# A helical minibinder on a bacterial carrier domain

The surface covered by the binder centred on a target helix that displayed acidic side chains beside exposed leucines and isoleucines, with loops on either flank. The target was a carrier domain-containing protein from Pseudomonadota, possibly just one domain of it, and the binder was a 63-residue miniprotein that faced it with two helices. All structures and binding changes described here were computed by a model, and none was measured.

Target sequence: MSSTAQPPIPASGDASEQSPIEKELAVLLVNALNLEVAPEDIVPTDPLYGEGLGLDSIDILEVALEVSRRYGFQLRSDDERNQQIFQSLRTLATHVAEHRVAT

Starting binder: PPPLSIEEARELRMEYYADIVIRVLRGELSPERDPEVREIVEWYFYAQGLDVKEFLRRAAALQ

The two are predicted to dock like this:
């Protein structure tokens, strides 16, 4: 019986693929925060806080300021969705993409 | 000077943004007239878990 061996089924390939806006934001995060990870190695669904990138609230302040400057809209500190917005690279990128094209 | 660790960079950013808040308290910077200053103050208070509204009201009264 010949075996047409398939490669092992990957567990999570597409969830880790960065979109174009996520690639831009990954570079922003690394540069603004002095991160020691390569921008392309940031998994978009990983938490920004804690076990993911290990960011803290001061890091989020810097990210919010830099996103507002880079993308021409202001992230609001009183937005009740901020915990969700800053949850991962992907959630941040989704928020930025929605506002970036709203014009 | 040697490269900053992540922790050292956090400390310097905190000191930098805290100094901006102090300059607002001294009337040297105006969140009412400078949107970048207002944005920094608002996010600084968010990062601290503090309500910024009373601070901004008092800062406006100094101007």
């Amino acid at each position: 019986m010949s075996s047409t061996a398939q490669p092992p089924i990957p567990a999570s390939g597409d969830a880790s693929e960065q979109s174009p806006i996520e690639k831009e934001l990954a570079v922003l995060l690394v540069n603004a925060l002095n991160l020691e990870v390569a921008p392309e190695d940031i998994v978009p669904t990983d938490p920004l806080y804690g076990e993911g990138l290990g960011l803290d609230s001061i890091d989020i302040l810097e990210v919010a300021l830099e996103v507002s400057r880079r993308y021409g809209f202001q992230l609001r500190s009183d937005d009740e969705r901020n915990q969700q917005i800053f949850q991962s690279l992907r959630t941040l990128a989704t928020h930025v993409a929605e506002h970036r094209v709203a014009t | 000077p040697p490269p900053l660790s992540i922790e050292e960079a956090r400390e310097l950013r905190m000191e930098y943004y805290a100094d901006i808040v102090i300059r607002v308290l001294r009337g040297e910077l105006s969140p009412e007239r400078d949107p970048e200053v207002r944005e920094i103050v608002e996010w600084y208070f968010y990062a601290q878990g503090l309500d910024v509204k009373e601070f901004l009201r008092r800062a406006a009264a100094l101007q």

Each variant was made from, and compared with, the best design so far, called the incumbent. Replacements were always in the binder.

## The acidic patch and the face opposite helix 2

The first variant combined R10N and A47L, and predicted binding was greatly diminished. In helix 1, R10 had formed salt bridges with target D56 and D59 and a hydrogen bond to the G54 backbone. In helix 2, A47 had nestled against target S57 and L61. The variant could not be placed reliably. Asparagine lacks arginine's charge and reach, while leucine needs more room than alanine, so either might have been responsible.

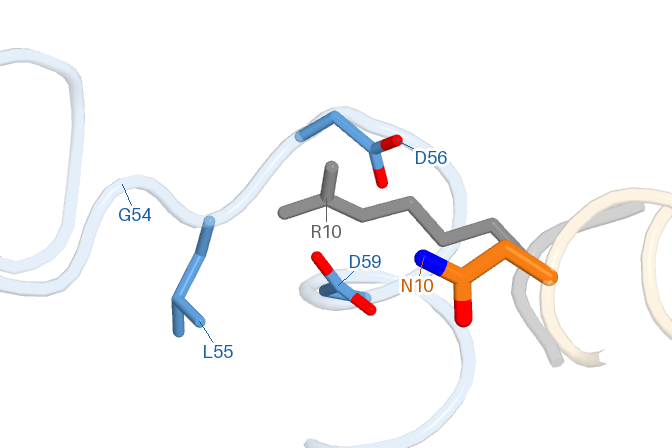
R10N beside target G54, D56 and D59, with the old side chain gray, the new one orange and target residues blue. These views use one predicted model apiece and draw its polar contacts as dashes; the text goes by what most predictions agree on, which may be fewer bonds.

Binding-wise, the E39Q variant was predicted to be essentially unchanged. This helix 2 position still lay against target L65 and Q74, but traded a hydrogen bond with S68 for one with the L75 backbone, while binder Y46 lost contact with target N82. The negative charge therefore seemed dispensable. The starting design remained the incumbent.

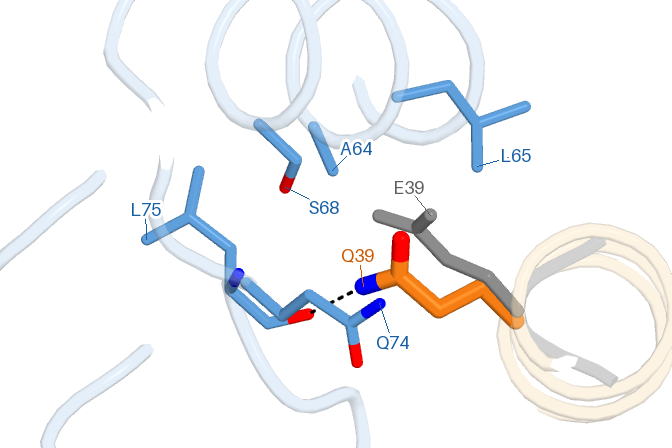
E39Q with target L65, S68, Q74 and L75.

Introduced into helix 2, W43S gave a predicted affinity that was severely compromised. The tryptophan had spread across target L61, A64, L75, R76, S77, N82 and F86 and hydrogen-bonded to the L75 backbone. Serine is far too small to cover that partly hydrophobic surface, which probably explains why no dependable binding arrangement emerged.

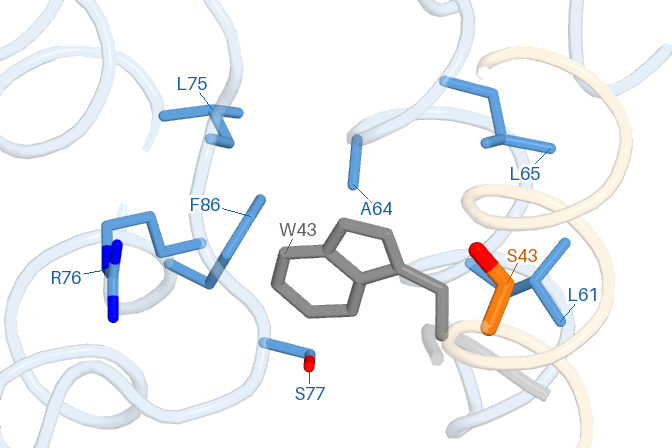
W43S laid onto the earlier design's pose, among target L61, A64, L75, R76, S77 and F86.

With Y46N and A47G in place, modelled binding was much weaker than for the incumbent. Further along helix 2, Y46 had rested on target S77 and N82, and the backbone of A47 had hydrogen-bonded to target S57. The model could not settle on a complex. Losing the aromatic ring may have cost packing, and glycine may have loosened the helix, but these effects were not separated.

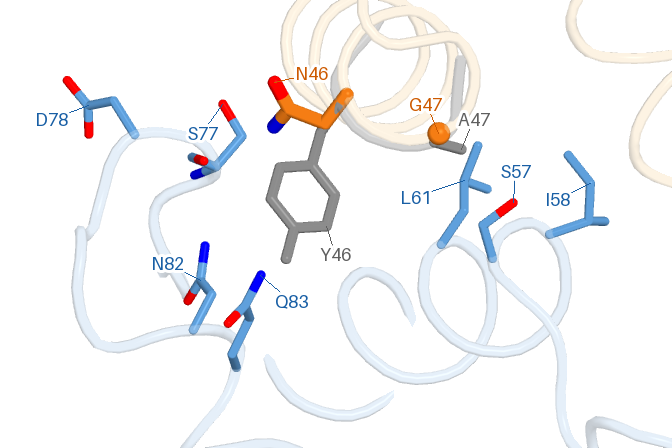
Y46N and A47G laid onto the earlier design's pose, near target S57, L61, S77 and N82.

The I40H variant's predicted grip on the target was far looser than before. I40, in helix 2, had met target L65 in a simple hydrophobic contact. The variant's position on the target was uncertain, but a polar imidazole ring is plausibly a poor partner for leucine. Isoleucine was kept.

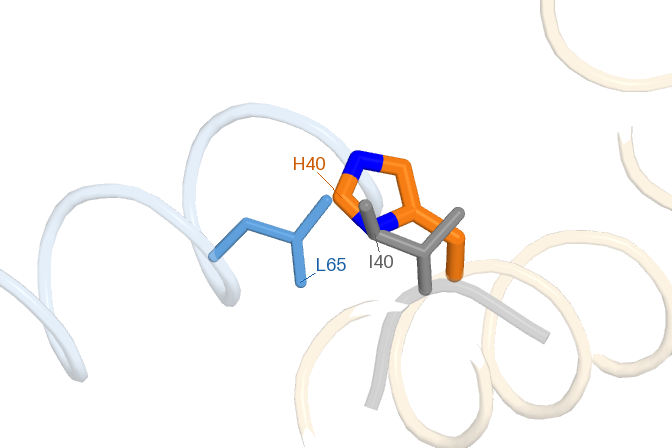
I40H opposite target L65.

## Helix 1 and the loop before it

Judged against the incumbent, I6A with M14K conferred improved predicted binding. I6 had leaned on target E36, whereas alanine only brushed the loop from L33 to E36. K14 kept methionine's contact with target I58. Hydrogen bonds from binder R10 to target G54 and from binder E39 to target S68 disappeared, so the contacts did not explain the gain. Lysine may have suited the acidic neighbourhood, though neither replacement was tested alone. Both were carried forward.

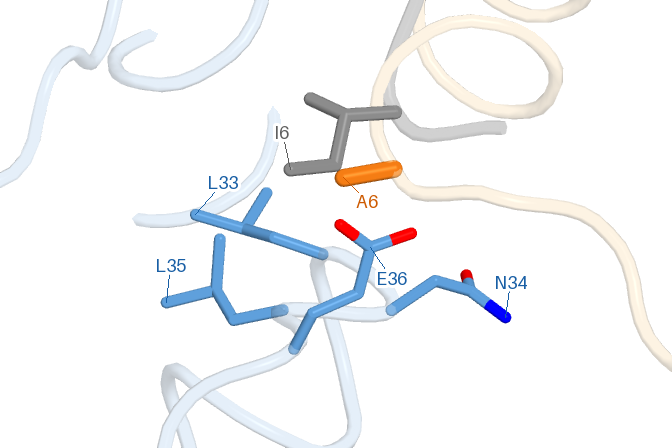
I6A beside target L33, N34, L35 and E36.

Next, L4P was examined, and computed binding was diminished by it. Both leucine and proline, in the loop before helix 1, merely grazed target N34. Contacts offered no explanation, although proline's restricted backbone might have disturbed the approach to the helix. L4 stayed.

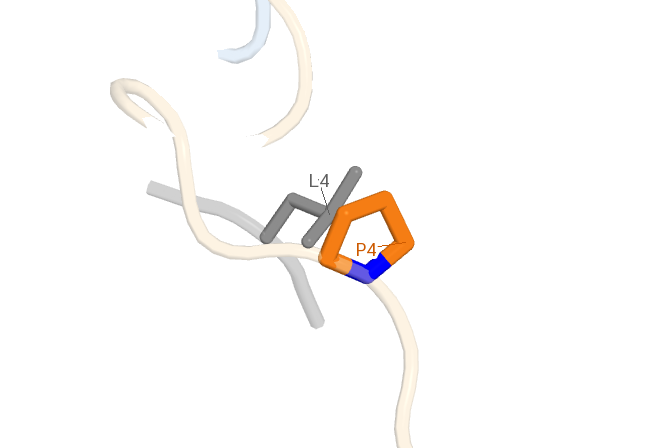
L4P, with no target residue close enough to be drawn.

## Aromatic and charged positions along both helices

In predicted binding, the Y46W variant was improved. Tyrosine had touched target S77 and N82; tryptophan kept S77 and reached S57 and I60 in place of N82. Its larger ring apparently bridged the target's loop and central helix, finding a hydrophobic partner in I60. This lone replacement earned the credit, and the variant became the incumbent.

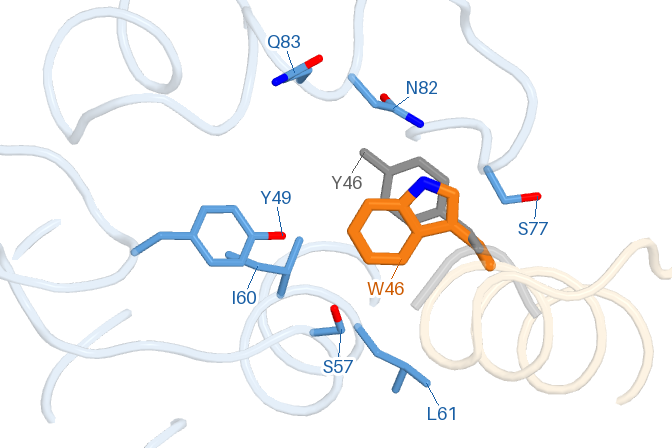
Y46W among target S57, I60, S77 and N82.

Introduced together, R13M and E42D gave a modelled affinity that was compromised. In helix 1, methionine preserved R13's contacts with target L33 and E62 but could not form its salt bridge to D59. In helix 2, position 42 only skimmed target S77 with either acid. The lost salt bridge was thus the likelier cause, though unproven, and neither replacement was kept.

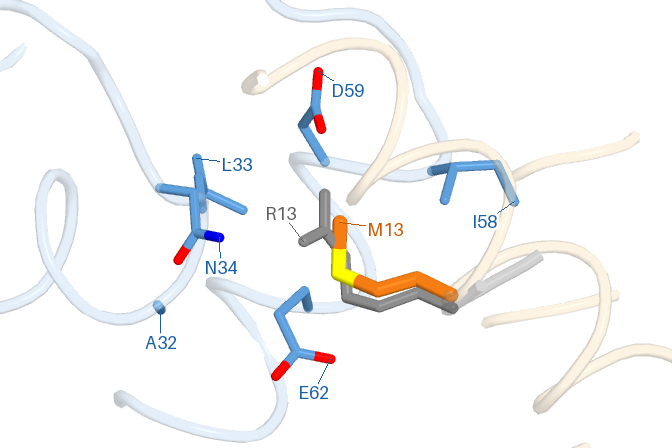
R13M with target L33, D59 and E62.

With Y17W and A47L in place, binding was expected to be far weaker than for the incumbent. Y17, in helix 1, had lain against target L61 and L65 and hydrogen-bonded to E62, a mixed setting suited to a ring bearing a hydroxyl. A47 had abutted target S57. No trustworthy complex was obtained. Either larger residue might have caused crowding, so tryptophan at 17 could not be judged separately.

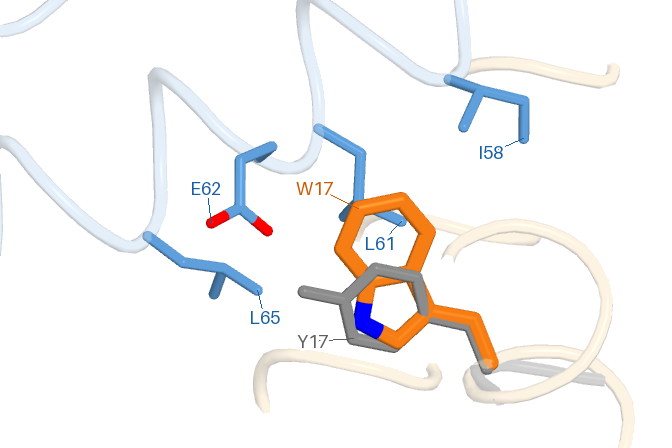
Y17W facing target I58, L61, E62 and L65.

The computed grip of the S5D and W43Q variant was much looser than before. S5, in the loop before helix 1, had made only glancing contact with target N34 and E36, whereas W43 had covered the patch around target L61, A64 and L75. The binder's placement became unreliable. Given the W43S result, removal of the indole ring was the more probable cause.

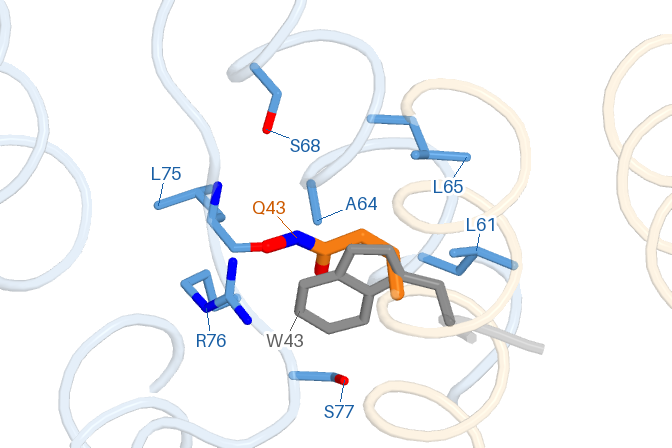
W43Q near target L61, A64, L75, R76 and S77.

## The target loops beside helix 1

Compared with the incumbent, A6M with A9G conferred better predicted binding. A6 had by then touched target L35; methionine reached both L35 and L55, and its backbone hydrogen-bonded to target E36. Glycine gave up most of A9's contact with target N34. Meanwhile, binder R13 gained hydrogen bonds to target N34 and the A32 backbone, and binder I40 regained contact with target L65. Methionine may have filled a hydrophobic gap while glycine made room for the loop, but their shares were unknown. Both entered the incumbent.

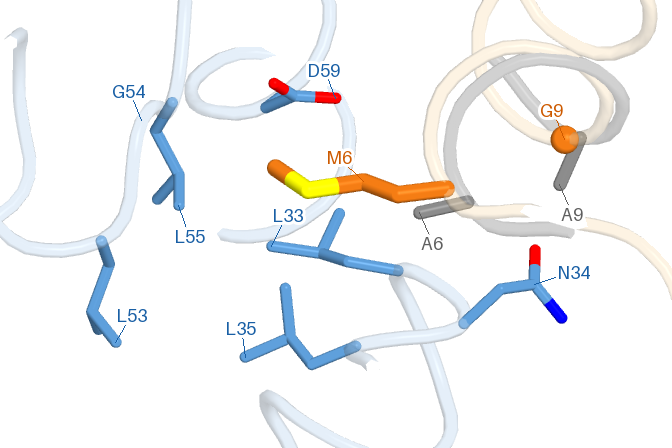
A6M and A9G with target L33, N34, L35 and L55.

When R10S and R13D were examined, modelled binding was sharply diminished. Both helix 1 arginines had formed salt bridges with target D59, and R10 also with D56, besides hydrogen-bonding to the neighbouring loops. No convincing complex remained. Removing both positive charges and adding a negative one probably turned attraction into repulsion, and the arginines were retained.

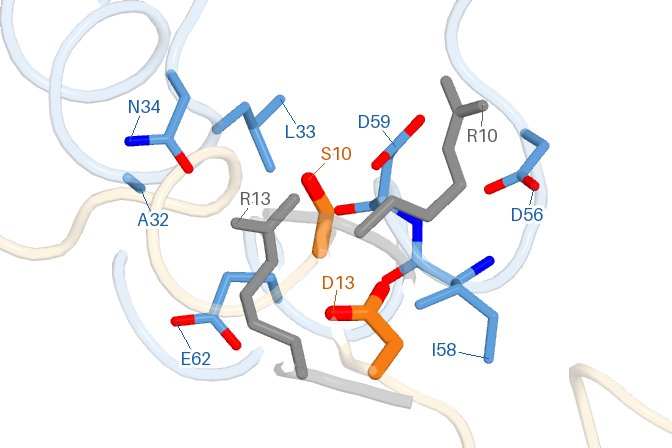
R10S and R13D laid onto the earlier design's pose, near target A32, N34, D56, D59 and E62.

## Along the target's central helix

As for binding, the K14M and W46Y variant was predicted to be impaired. Both replacements restored starting residues. Position 14 touched target I58 either way, while tyrosine surrendered target S57 and I60 and returned to N82. Binder A47 picked up target L61, evidently without compensating. The loss agreed with the earlier Y46W result but left lysine's own contribution unresolved. The incumbent stood.

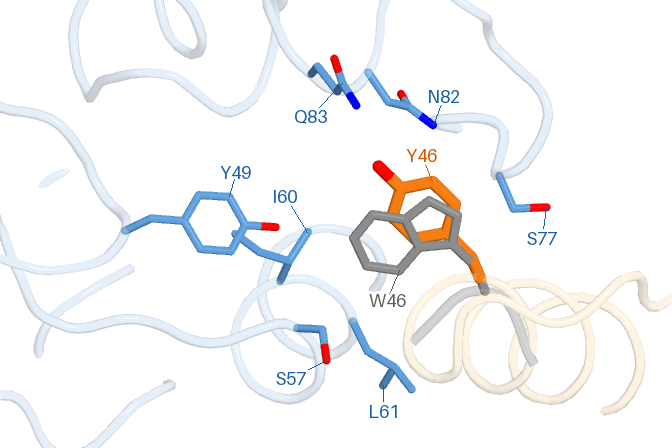
W46Y among target S57, I60, S77 and N82.

Introduced alone, A47L gave a predicted affinity that was badly compromised. Leucine added target I60 and L61 to alanine's contact with S57. However, binder W46 lost target S57 and I60, although it gained a hydrogen bond to the S77 backbone. Leucine seemed to compete with its neighbour for space, so its extra contacts came at a price. It may also have hurt both earlier variants containing it, although the first had tyrosine at 46.

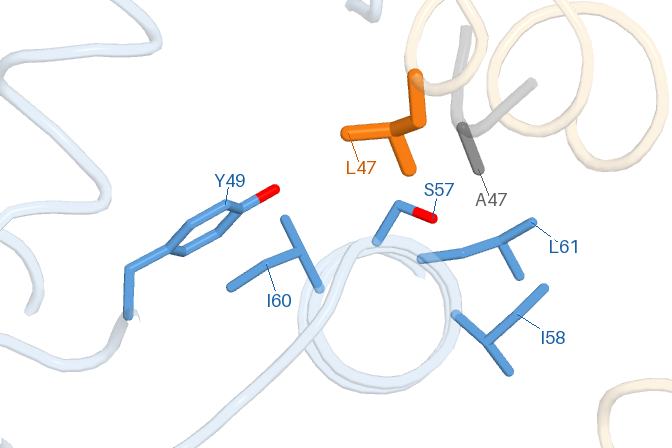
A47L beside target S57, I60 and L61.

With E39K and W43F in place, computed binding was far weaker than for the incumbent. K39 kept target L65 and added Q74. Phenylalanine retained target L61, A64 and L75 but lost R76, S77, F86 and the hydrogen bond to the L75 backbone. Packing also lapsed between binder R10 and target D59, and between binder W46 and target S57. A smaller ring without the indole NH was a plausible cause, though the charge reversal could have contributed. Neither replacement was adopted.

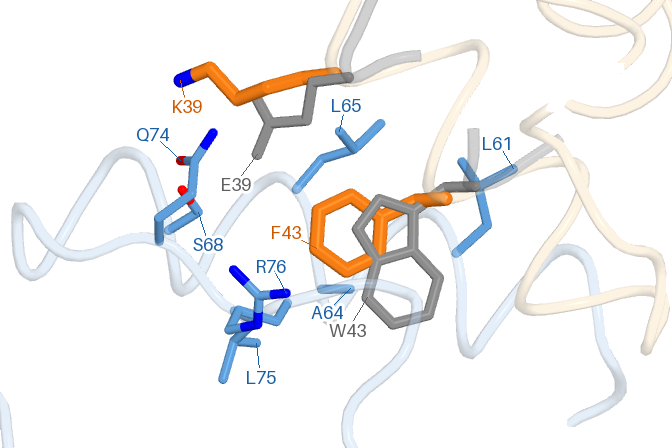
W43F and E39K with target L61, A64, L65, Q74, L75 and R76.

## The whole interface

The best design carried I6M (by way of alanine), A9G, M14K and Y46W, and its predicted binding was far better than the starting binder's, with a confidently modelled interface.

Final binder: PPPLSMEEGRELRKEYYADIVIRVLRGELSPERDPEVREIVEWYFWAQGLDVKEFLRRAAALQ

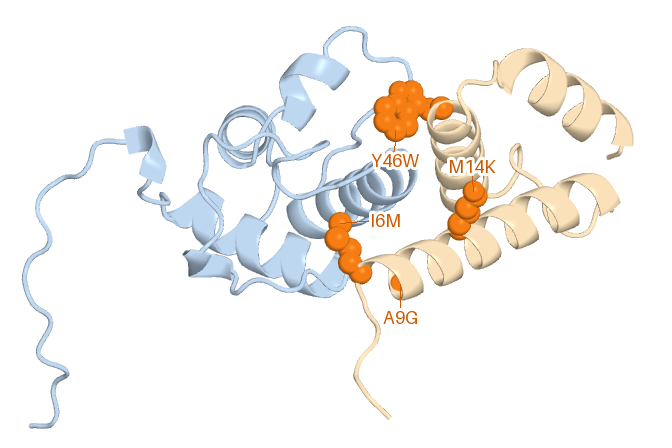
The final complex, with the target pale blue, the binder pale orange and side chains that differ from the start as orange spheres.

On helix 1, the predictions favored long, positive side chains at 10 and 13, where arginines engaged the acidic patch of target D56 and D59. They also favored a flexible hydrophobic methionine at 6, reaching target L35 and L55, together with glycine at 9. Lysine at 14 lay against target I58, though its benefit was never isolated, and tyrosine at 17 combined leucine contacts with a hydrogen bond to target E62.

On helix 2, they favored tryptophan at 43 for broad coverage and a hydrogen bond to the target L75 backbone, tryptophan at 46 to span target S57, I60 and S77, and a small alanine at 47. Hydrophobic I40 and the untested Y44 covered target L65 and L61, while position 39 tolerated a neutral amide. The predictions argued against shrinking W43, removing the arginines, crowding position 47, or placing histidine at 40 or proline at 4.